Interviewer: The target is an immunoglobulin domain-containing protein from Porphyromonadaceae, or possibly one domain of it: MKKVMMLFMVSVFFFAGDVCDGVAQSNEDGIPQIISNTGGEIIARPGSTVQWSYFLLNLENWDIAMLYFQRSGQAPKFIIALGNNGFIYRPTPGDYRFVISCNYSKTNIYITLSDIQTSDEGVYYLVVKKGTTDYFSYGDRLIVKYD

The starting minibinder is: MELSEEEFEKYKKNAEKLILLFEIMQSALSRALKAAEKGDPASAAFYAALFQQAYEDAEKVAQ

Co-folded model of the target and the binder:
């Protein structure tokens, strides 16, 4: 019974989501944007902790925020997601050095990465889903610097 | 069938998890199709795998 209900819920959710997205998208003021506070780069030292954020312009009532990571010439990697309902999803195995949160008004998404390693170098971008449409940040390059 | 307060809260939390997982599945499927259209099989395979993982996690929640 639970598996049959789950399959039914997945099918209904997919179709209902598609129908609602088009109407909600056409009625929004302004153009949705995701603006990072980094200026395009995140500079970090090995072992340190960094935090950066995204301001969600014209993305009221977004459904989910997803953090991706990509090195040049490689497929993207899914890091972590935050639902508008406050739940967090990590893949298995997950990297628990990443923490995601938002402010009370849910206009800002915060990312914290602890214990920086050289393997963390690459481009990070936030994907925010509203309805059936994904909106992308430009991308923030993490650079690990030794002194 | 009557639900205790504890059972109702459990179903509510599971429903919230399922909503999140369904959103990930929809995004992953859309991304996989777009990657395939662009001739990027590595990205398409990644998004398909993400879809599969989210689906399996959703099955566990629904049990």
């Amino acid at each position: 019974m639970k598996k049959v209900m789950m399959l039914f819920m997945v099918s209904v959710f997919f179709f209902a989501g598609d129908v609602c997205d088009g109407v909600a998208q056409s009625n929004e003021d302004g153009i949705p944007q995701i603006i990072s506070n980094t200026g395009g780069e995140i500079i970090a030292r090995p072992g340190s902790t960094v935090q950066w954020s995204y301001f969600l312009l014209n993305l009221e009532n977004w459904d989910i925020a997803m953090l991706y990571f990509q090195r040049s010439g490689q497929a993207p990697k899914f890091i972590i997601a935050l639902g508008n309902n406050g739940f967090i999803y990590r893949p298995t195995p997950g990297d628990y050095r990443f923490v995601i949160s938002c402010n009370y008004s849910k206009t800002n998404i915060y990312i914290t990465l602890s214990d920086i390693q050289t393997s963390d170098e690459g481009v990070y971008y936030l994907v925010v889903k509203k309805g059936t449409t994904d909106y992308f940040s430009y991308g923030d390059r993490l650079i690990v610097k030794y002194d | 069938m009557e639900l205790s307060e504890e059972e109702f809260e459990k179903y509510k939390k599971n429903a919230e998890k399922l909503i999140l997982l369904f959103e990930i599945m929809q995004s992953a499927l859309s991304r996989a199709l777009k990657a395939a259209e662009k001739g990027d099989p590595a990205s398409a395979a990644f998004y398909a795998a993400l879809f599969q993982q989210a689906y399996e996690d959703a099955e566990k929640v629904a049990q």

Designer: Every structure and every change in binding described here is computed rather than measured.

Interviewer: What does Glu16Lys do, in the binder's first helix?

Designer: Glu16 lies against the target's Phe87 and hydrogen-bonds to Asn85 through backbone. With lysine, predicted binding is improved, and this variant becomes the baseline. The hydrogen bond stays while the Phe87 contact fades. No new contact explains the gain, so the reversal of charge may be what helps.

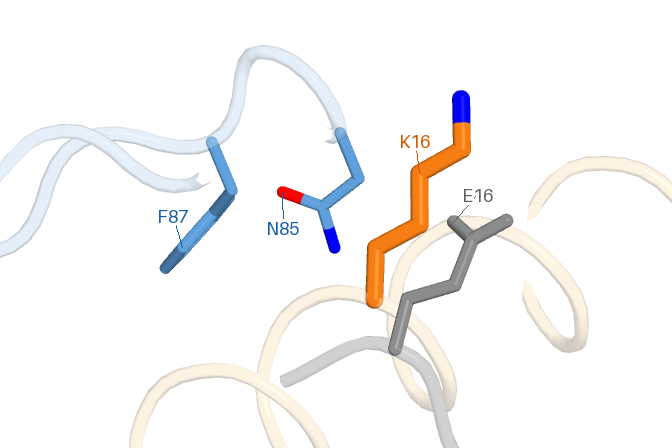
Glu16Lys near Asn85 and Phe87, with the old side chain in gray, the new one in orange and the target's residues in blue. Only one of the repeated predictions is pictured each time, with dashes for its possible hydrogen bonds; the text goes by what most predictions agree on, which may be fewer bonds.

Interviewer: And Asp57Val, in the second helix?

Designer: Asp57 rests against the target's Tyr89 and hydrogen-bonds to it. Computed binding goes down sharply, and the binder can no longer be placed reliably. Valine cannot make that hydrogen bond and suits helices poorly, either of which could matter.

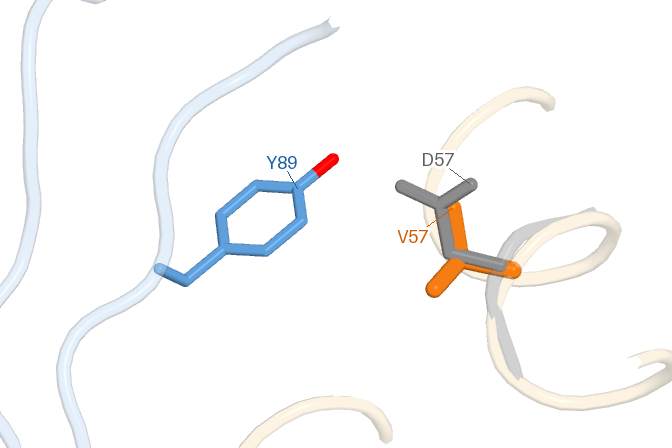
Asp57Val beside the target's Tyr89, with the variant laid onto the earlier design's pose.

Interviewer: What about Phe46Trp, also in the second helix?

Designer: Phe46 nestles among the target's Tyr68, Pro76, Lys77 and Phe78. Tryptophan is strongly disfavored by the calculation. It keeps those neighbors, reaches Ala75 and hydrogen-bonds to the Pro76 backbone. The binder's Tyr47 gains contact with Pro76, but its Leu50 loses Tyr68. The bigger ring may disturb the surrounding fit, outweighing its extra contacts.

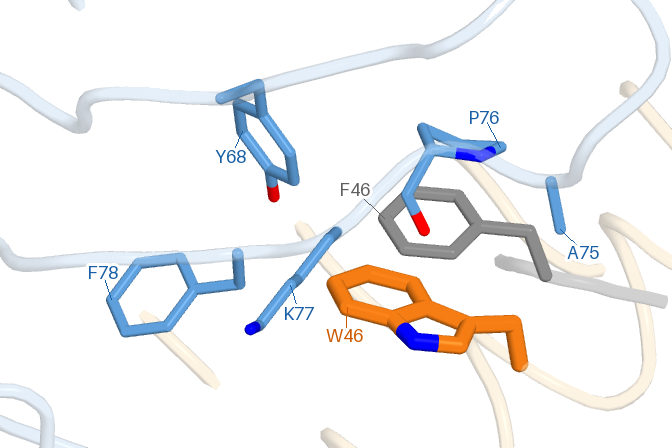
Phe46Trp among the target's Tyr68, Ala75, Pro76, Lys77 and Phe78.

Interviewer: How does Glu23His fare, in the first helix?

Designer: Glu23 touches the target's Ile64 and forms a salt bridge with Lys129, but also sits against the negatively charged Asp63. The variant scores above the baseline and replaces it. Histidine still touches Asp63 and Ile64, and hydrogen-bonds to Lys129. It probably relieves the repulsion while keeping a polar link to the lysine.

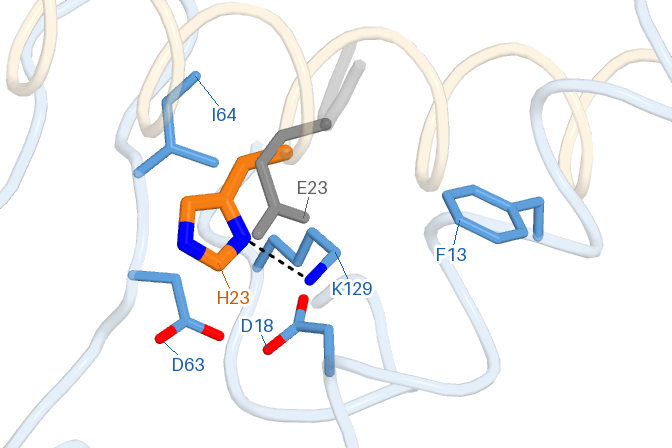
Glu23His with the target's Asp63, Ile64 and Lys129.

Interviewer: What happens next door with Phe22Val?

Designer: In this baseline, Phe22 has no consistent partner on the target. Even so, the variant is expected to be a weaker binder. Valine finds no partner either, so the contacts don't explain the loss.

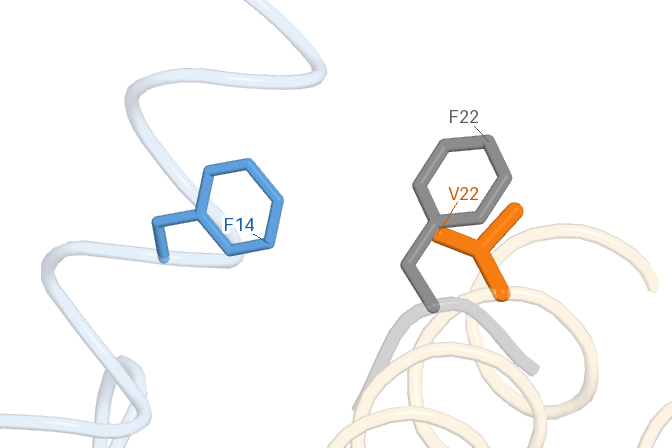
Phe22Val shown with the target's Phe14.

Interviewer: And Leu50His, in the second helix?

Designer: Leu50 leans on the target's Tyr68 and Phe78. Predicted binding is reduced. Histidine keeps both contacts and adds a hydrogen bond to Tyr68, while the binder's Gln53 loses touch with Pro91. A polar ring probably fits this aromatic patch less well than leucine does.

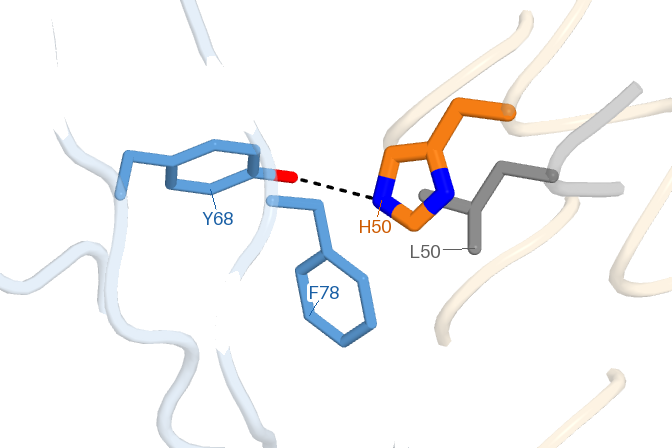
Leu50His against the target's Tyr68 and Phe78.

Interviewer: What does Leu20Gln do, in the first helix?

Designer: Leu20 fills a hydrophobic patch formed by the target's Ile64, Phe87, Ile88 and Tyr89. The variant scores far below the baseline, and its position on the target becomes uncertain. Burying a polar amide among those residues is likely costly.

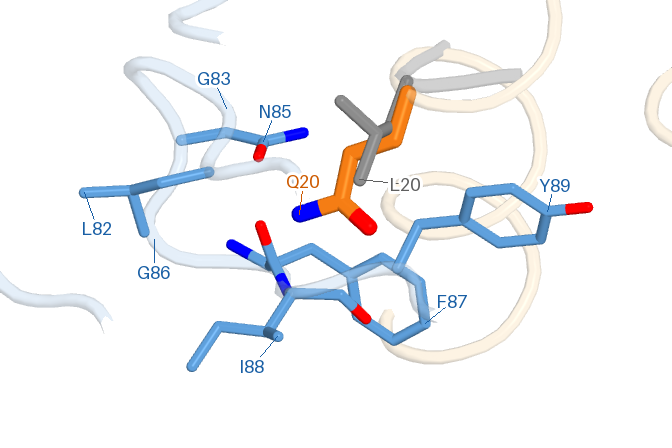
Leu20Gln near the target's Phe87, Ile88 and Tyr89, with the variant laid onto the earlier design's pose.

Interviewer: How about Phe51Tyr?

Designer: Phe51, in the second helix, makes no lasting contact with the target. Predicted binding is essentially unchanged, so the baseline stays. Tyrosine reaches the target's Val10, but that contact seems to add little.

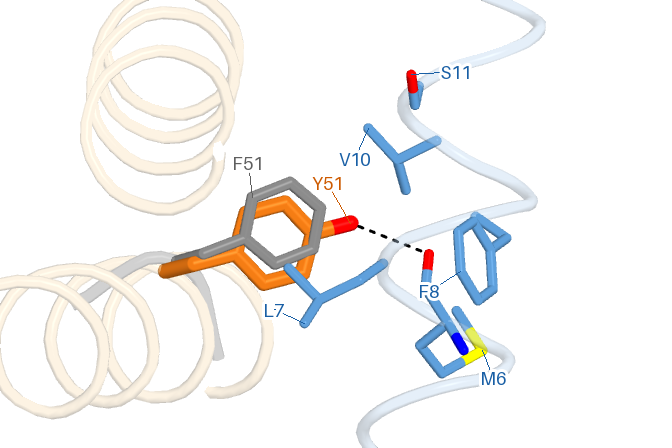
Phe51Tyr near the target's Val10 and neighboring residues.

Interviewer: And Phe22Ala?

Designer: This removes the same first-helix ring that lacks a consistent target partner. Computed binding goes down a long way, further than with valine. Alanine makes no regular contact either. Since the smaller replacement fares worse, the ring's bulk may support the binder's own fold or make fleeting contacts with the target.

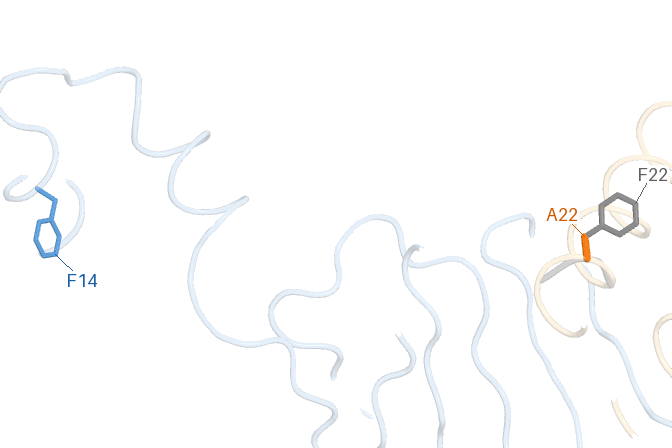
Phe22Ala shown with the target's Phe14.

Interviewer: What comes of Lys17Asn?

Designer: Lys17, in the first helix, lies along the target's Phe87. Asparagine is heavily disfavored by the calculation, and no dependable binding arrangement emerges. Lysine's long hydrocarbon stem can cover an aromatic ring, whereas asparagine is probably too short and polar, and it also favors helices less.

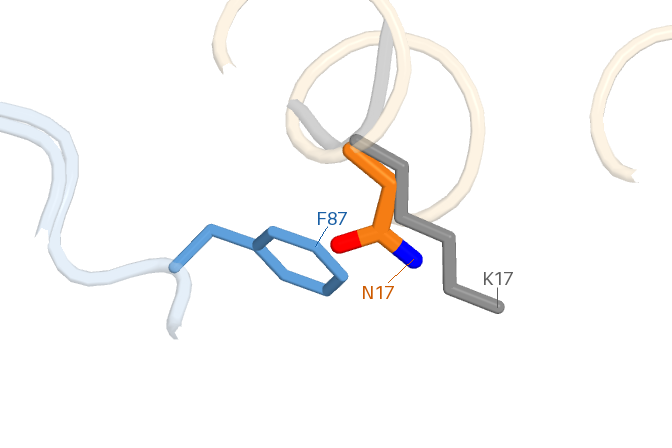
Lys17Asn beside the target's Phe87, with the variant laid onto the earlier design's pose.

Interviewer: What about Phe46Asn together with Ala54Phe?

Designer: Both are in the second helix. Phe46 occupies the site around the target's Tyr68, Pro76, Lys77 and Phe78, while Ala54 just grazes Tyr89. The variant is expected to be a much weaker binder. Asn46 touches only Ala75, and Phe54 meets Phe78 and Tyr89. The binder's Ile24 gains Phe78, but Leu50 loses Tyr68 and Gln53 loses Pro91. Vacating the Phe46 site is a plausible cause, though the two changes cannot be separated.

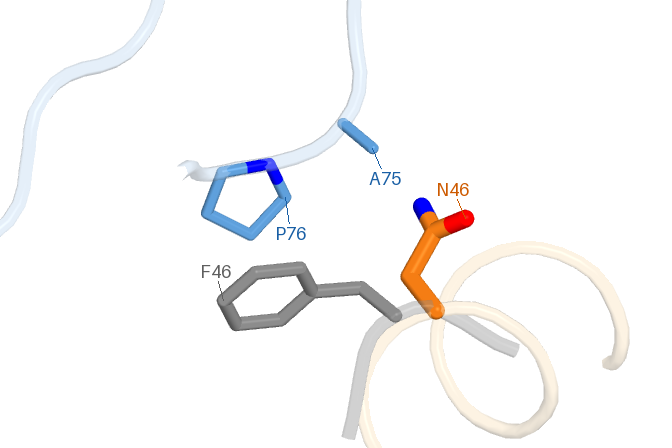
Phe46Asn near the target's Ala75 and Pro76, with the old binder laid onto the new pose.

Interviewer: And Lys16Leu?

Designer: In the current baseline, Lys16 touches the target's Asn85 and Phe87, with the backbone hydrogen bond to Asn85 intact. Predicted binding is greatly reduced. Leucine keeps all of this, so the contacts offer no explanation. Given that lysine also outperforms glutamate here, its positive charge may matter.

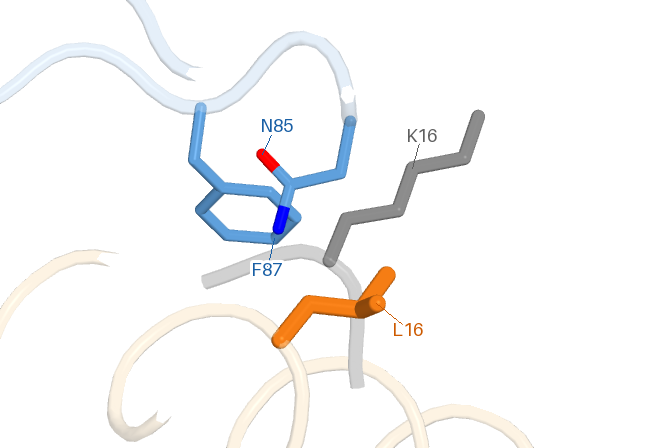
Lys16Leu beside the target's Asn85 and Phe87.

Interviewer: How does Leu21Arg turn out?

Designer: Leu21, in the first helix, sits against the target's Tyr89. The variant scores well below the baseline, with no trustworthy placement of the binder. A long, charged side chain probably cannot reproduce leucine's compact, nonpolar fit against the ring.

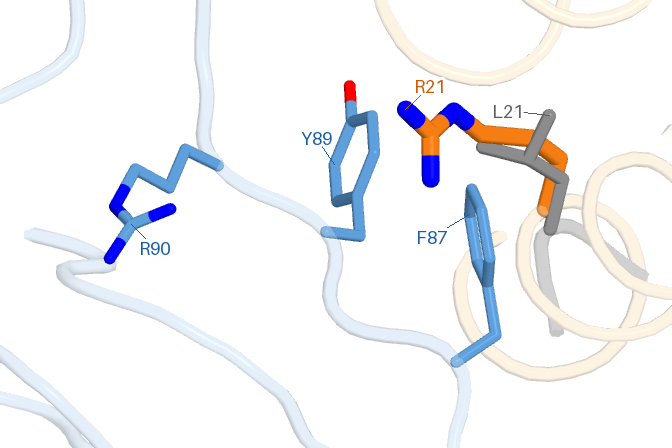
Leu21Arg near the target's Phe87, Tyr89 and Arg90, with the variant laid onto the earlier design's pose.

Interviewer: What about Leu29Phe, further along that helix?

Designer: Leu29 has no regular contact with the target. Computed binding stays about level, and leucine is kept. The new ring only brushes the target's Phe14, apparently too lightly to matter.

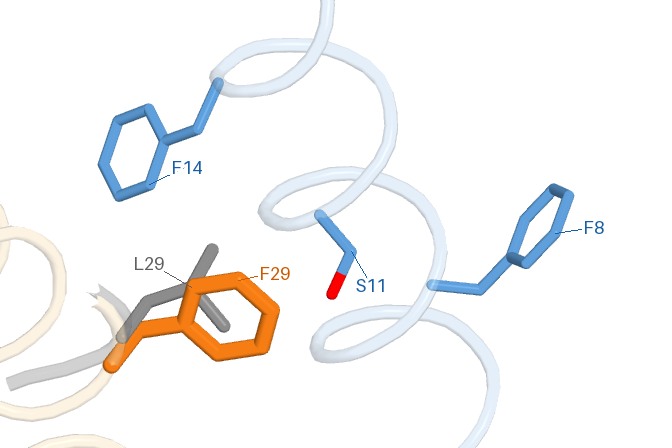
Leu29Phe near the target's Phe8, Ser11 and Phe14.

Interviewer: And Gln26Lys?

Designer: Gln26, in the first helix, touches the target's Lys129 and hydrogen-bonds to it. Computed binding goes down steeply, and the model cannot settle on where the binder sits. The change likely swaps a hydrogen-bond acceptor for a positive charge that repels Lys129.

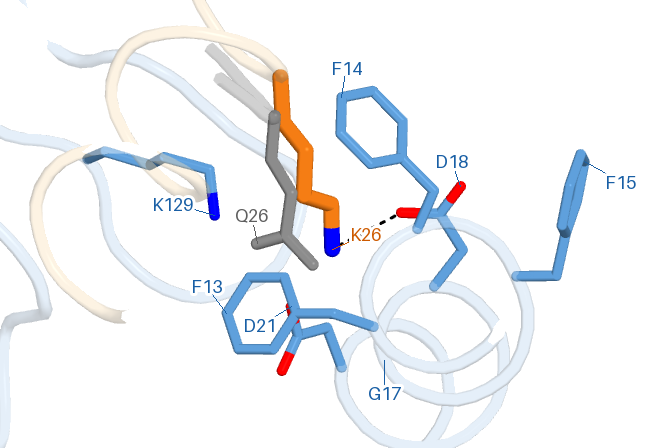
Gln26Lys with the target's Lys129, Phe13 and Phe14.

Interviewer: What happens with Leu20Val and Ser30Arg together?

Designer: Leu20 contacts the target's Ile64, Phe87, Ile88 and Tyr89, while Ser30, later in the same helix, has no stable partner. The pair is strongly favored by the calculation and becomes the baseline. Val20 retains only Phe87 but, unlike glutamine, stays nonpolar. Arg30 forms a salt bridge with the target's Asp134, lies against Thr132 and hydrogen-bonds to its backbone. Those new links could explain the gain, but neither change is tested alone, so neither can take the credit.

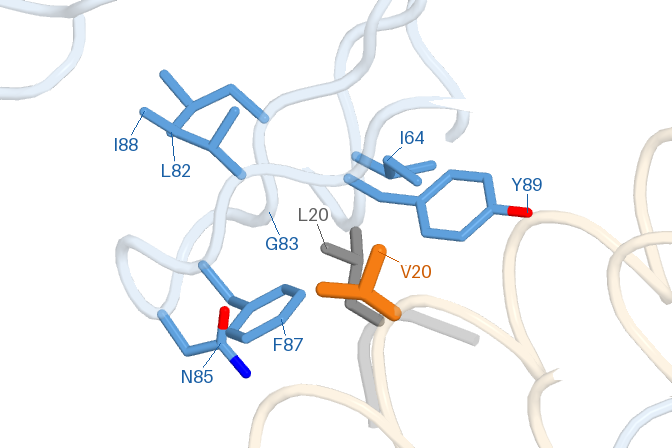
Leu20Val among the target's Ile64, Phe87, Ile88 and Tyr89.

Interviewer: How about Gln26Glu with Lys38Arg?

Designer: Gln26 now touches the target's Phe13 as well as hydrogen-bonding to Lys129, and Lys38 has no consistent target contact. The variant scores about the same as the baseline, so neither change is kept. Glu26 forms a salt bridge with Lys129 but loses Phe13, and Arg38 finds no partner. The binder's Arg31 gains contact with Asp134, while Ser27 loses Met66 and Tyr47 loses Tyr68. Gains and losses may cancel.

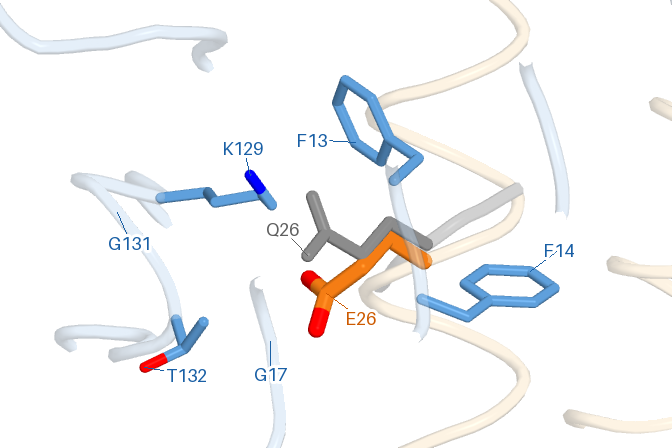
Gln26Glu with the target's Phe13 and Lys129.

Interviewer: And Leu50Phe?

Designer: Leu50 still sits against the target's Tyr68 and Phe78. Predicted binding is markedly reduced. Phenylalanine keeps only Phe78, the binder shifts, and its Lys13 and Lys16 both lose Phe87. Since histidine is also disfavored here, the site seems to suit leucine's shape better than a rigid ring.

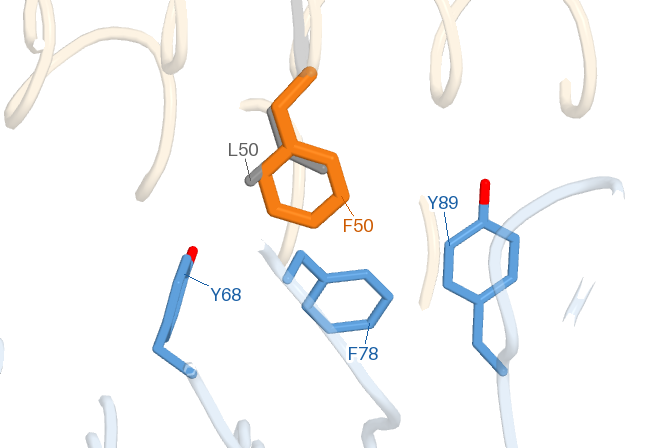
Leu50Phe near the target's Tyr68, Phe78 and Tyr89.

Interviewer: Which design is best overall?

Designer: The one carrying Glu16Lys, Leu20Val, Glu23His and Ser30Arg. It is expected to be a much stronger binder than the starting design, and its interface is predicted with confidence.

Its sequence is: MELSEEEFEKYKKNAKKLIVLFHIMQSALRRALKAAEKGDPASAAFYAALFQQAYEDAEKVAQ

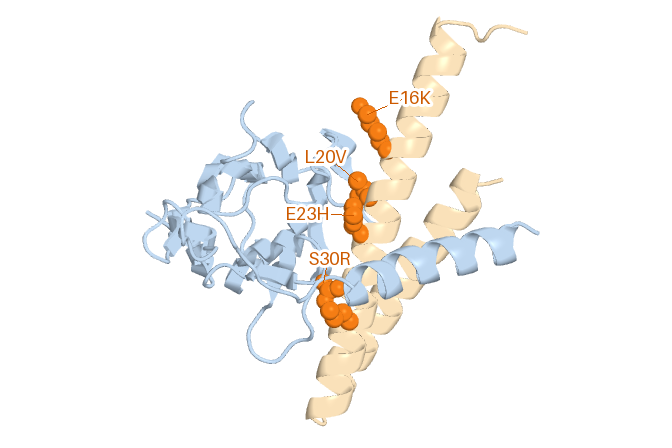
The final complex, with the target in pale blue, the binder in pale orange and the side chains that differ from the start as orange spheres.

Interviewer: So what does this target want from a binder?

Designer: The predictions favor nonpolar cover for the target's Phe87 and Tyr89, supplied by the stem of the binder's Lys17, an aliphatic residue at 20 and Leu21. Lysine is preferred at binder position 16, and Asp57 offers Tyr89 a hydrogen bond. Against the target's Tyr68 and Phe78, the binder's Phe46 and Leu50 fare better than any replacement tried.

Around the target's charged residues, the calculation favors histidine at binder position 23, where it hydrogen-bonds to Lys129 without repelling Asp63, and an acceptor such as glutamine at 26. The best design also meets the target's Asp134 with Ser27, Arg30 and Arg31, although Arg30 is only assessed alongside Val20.

The predictions argue against glutamine at 20, arginine at 21, asparagine at 17, leucine at 16, valine at 57 and a positive charge facing Lys129. They also disfavor a larger ring at 46, rings at 50 and trimming Phe22, however idle it looks. An added contact or hydrogen bond is not enough to improve predicted binding if the surrounding fit suffers.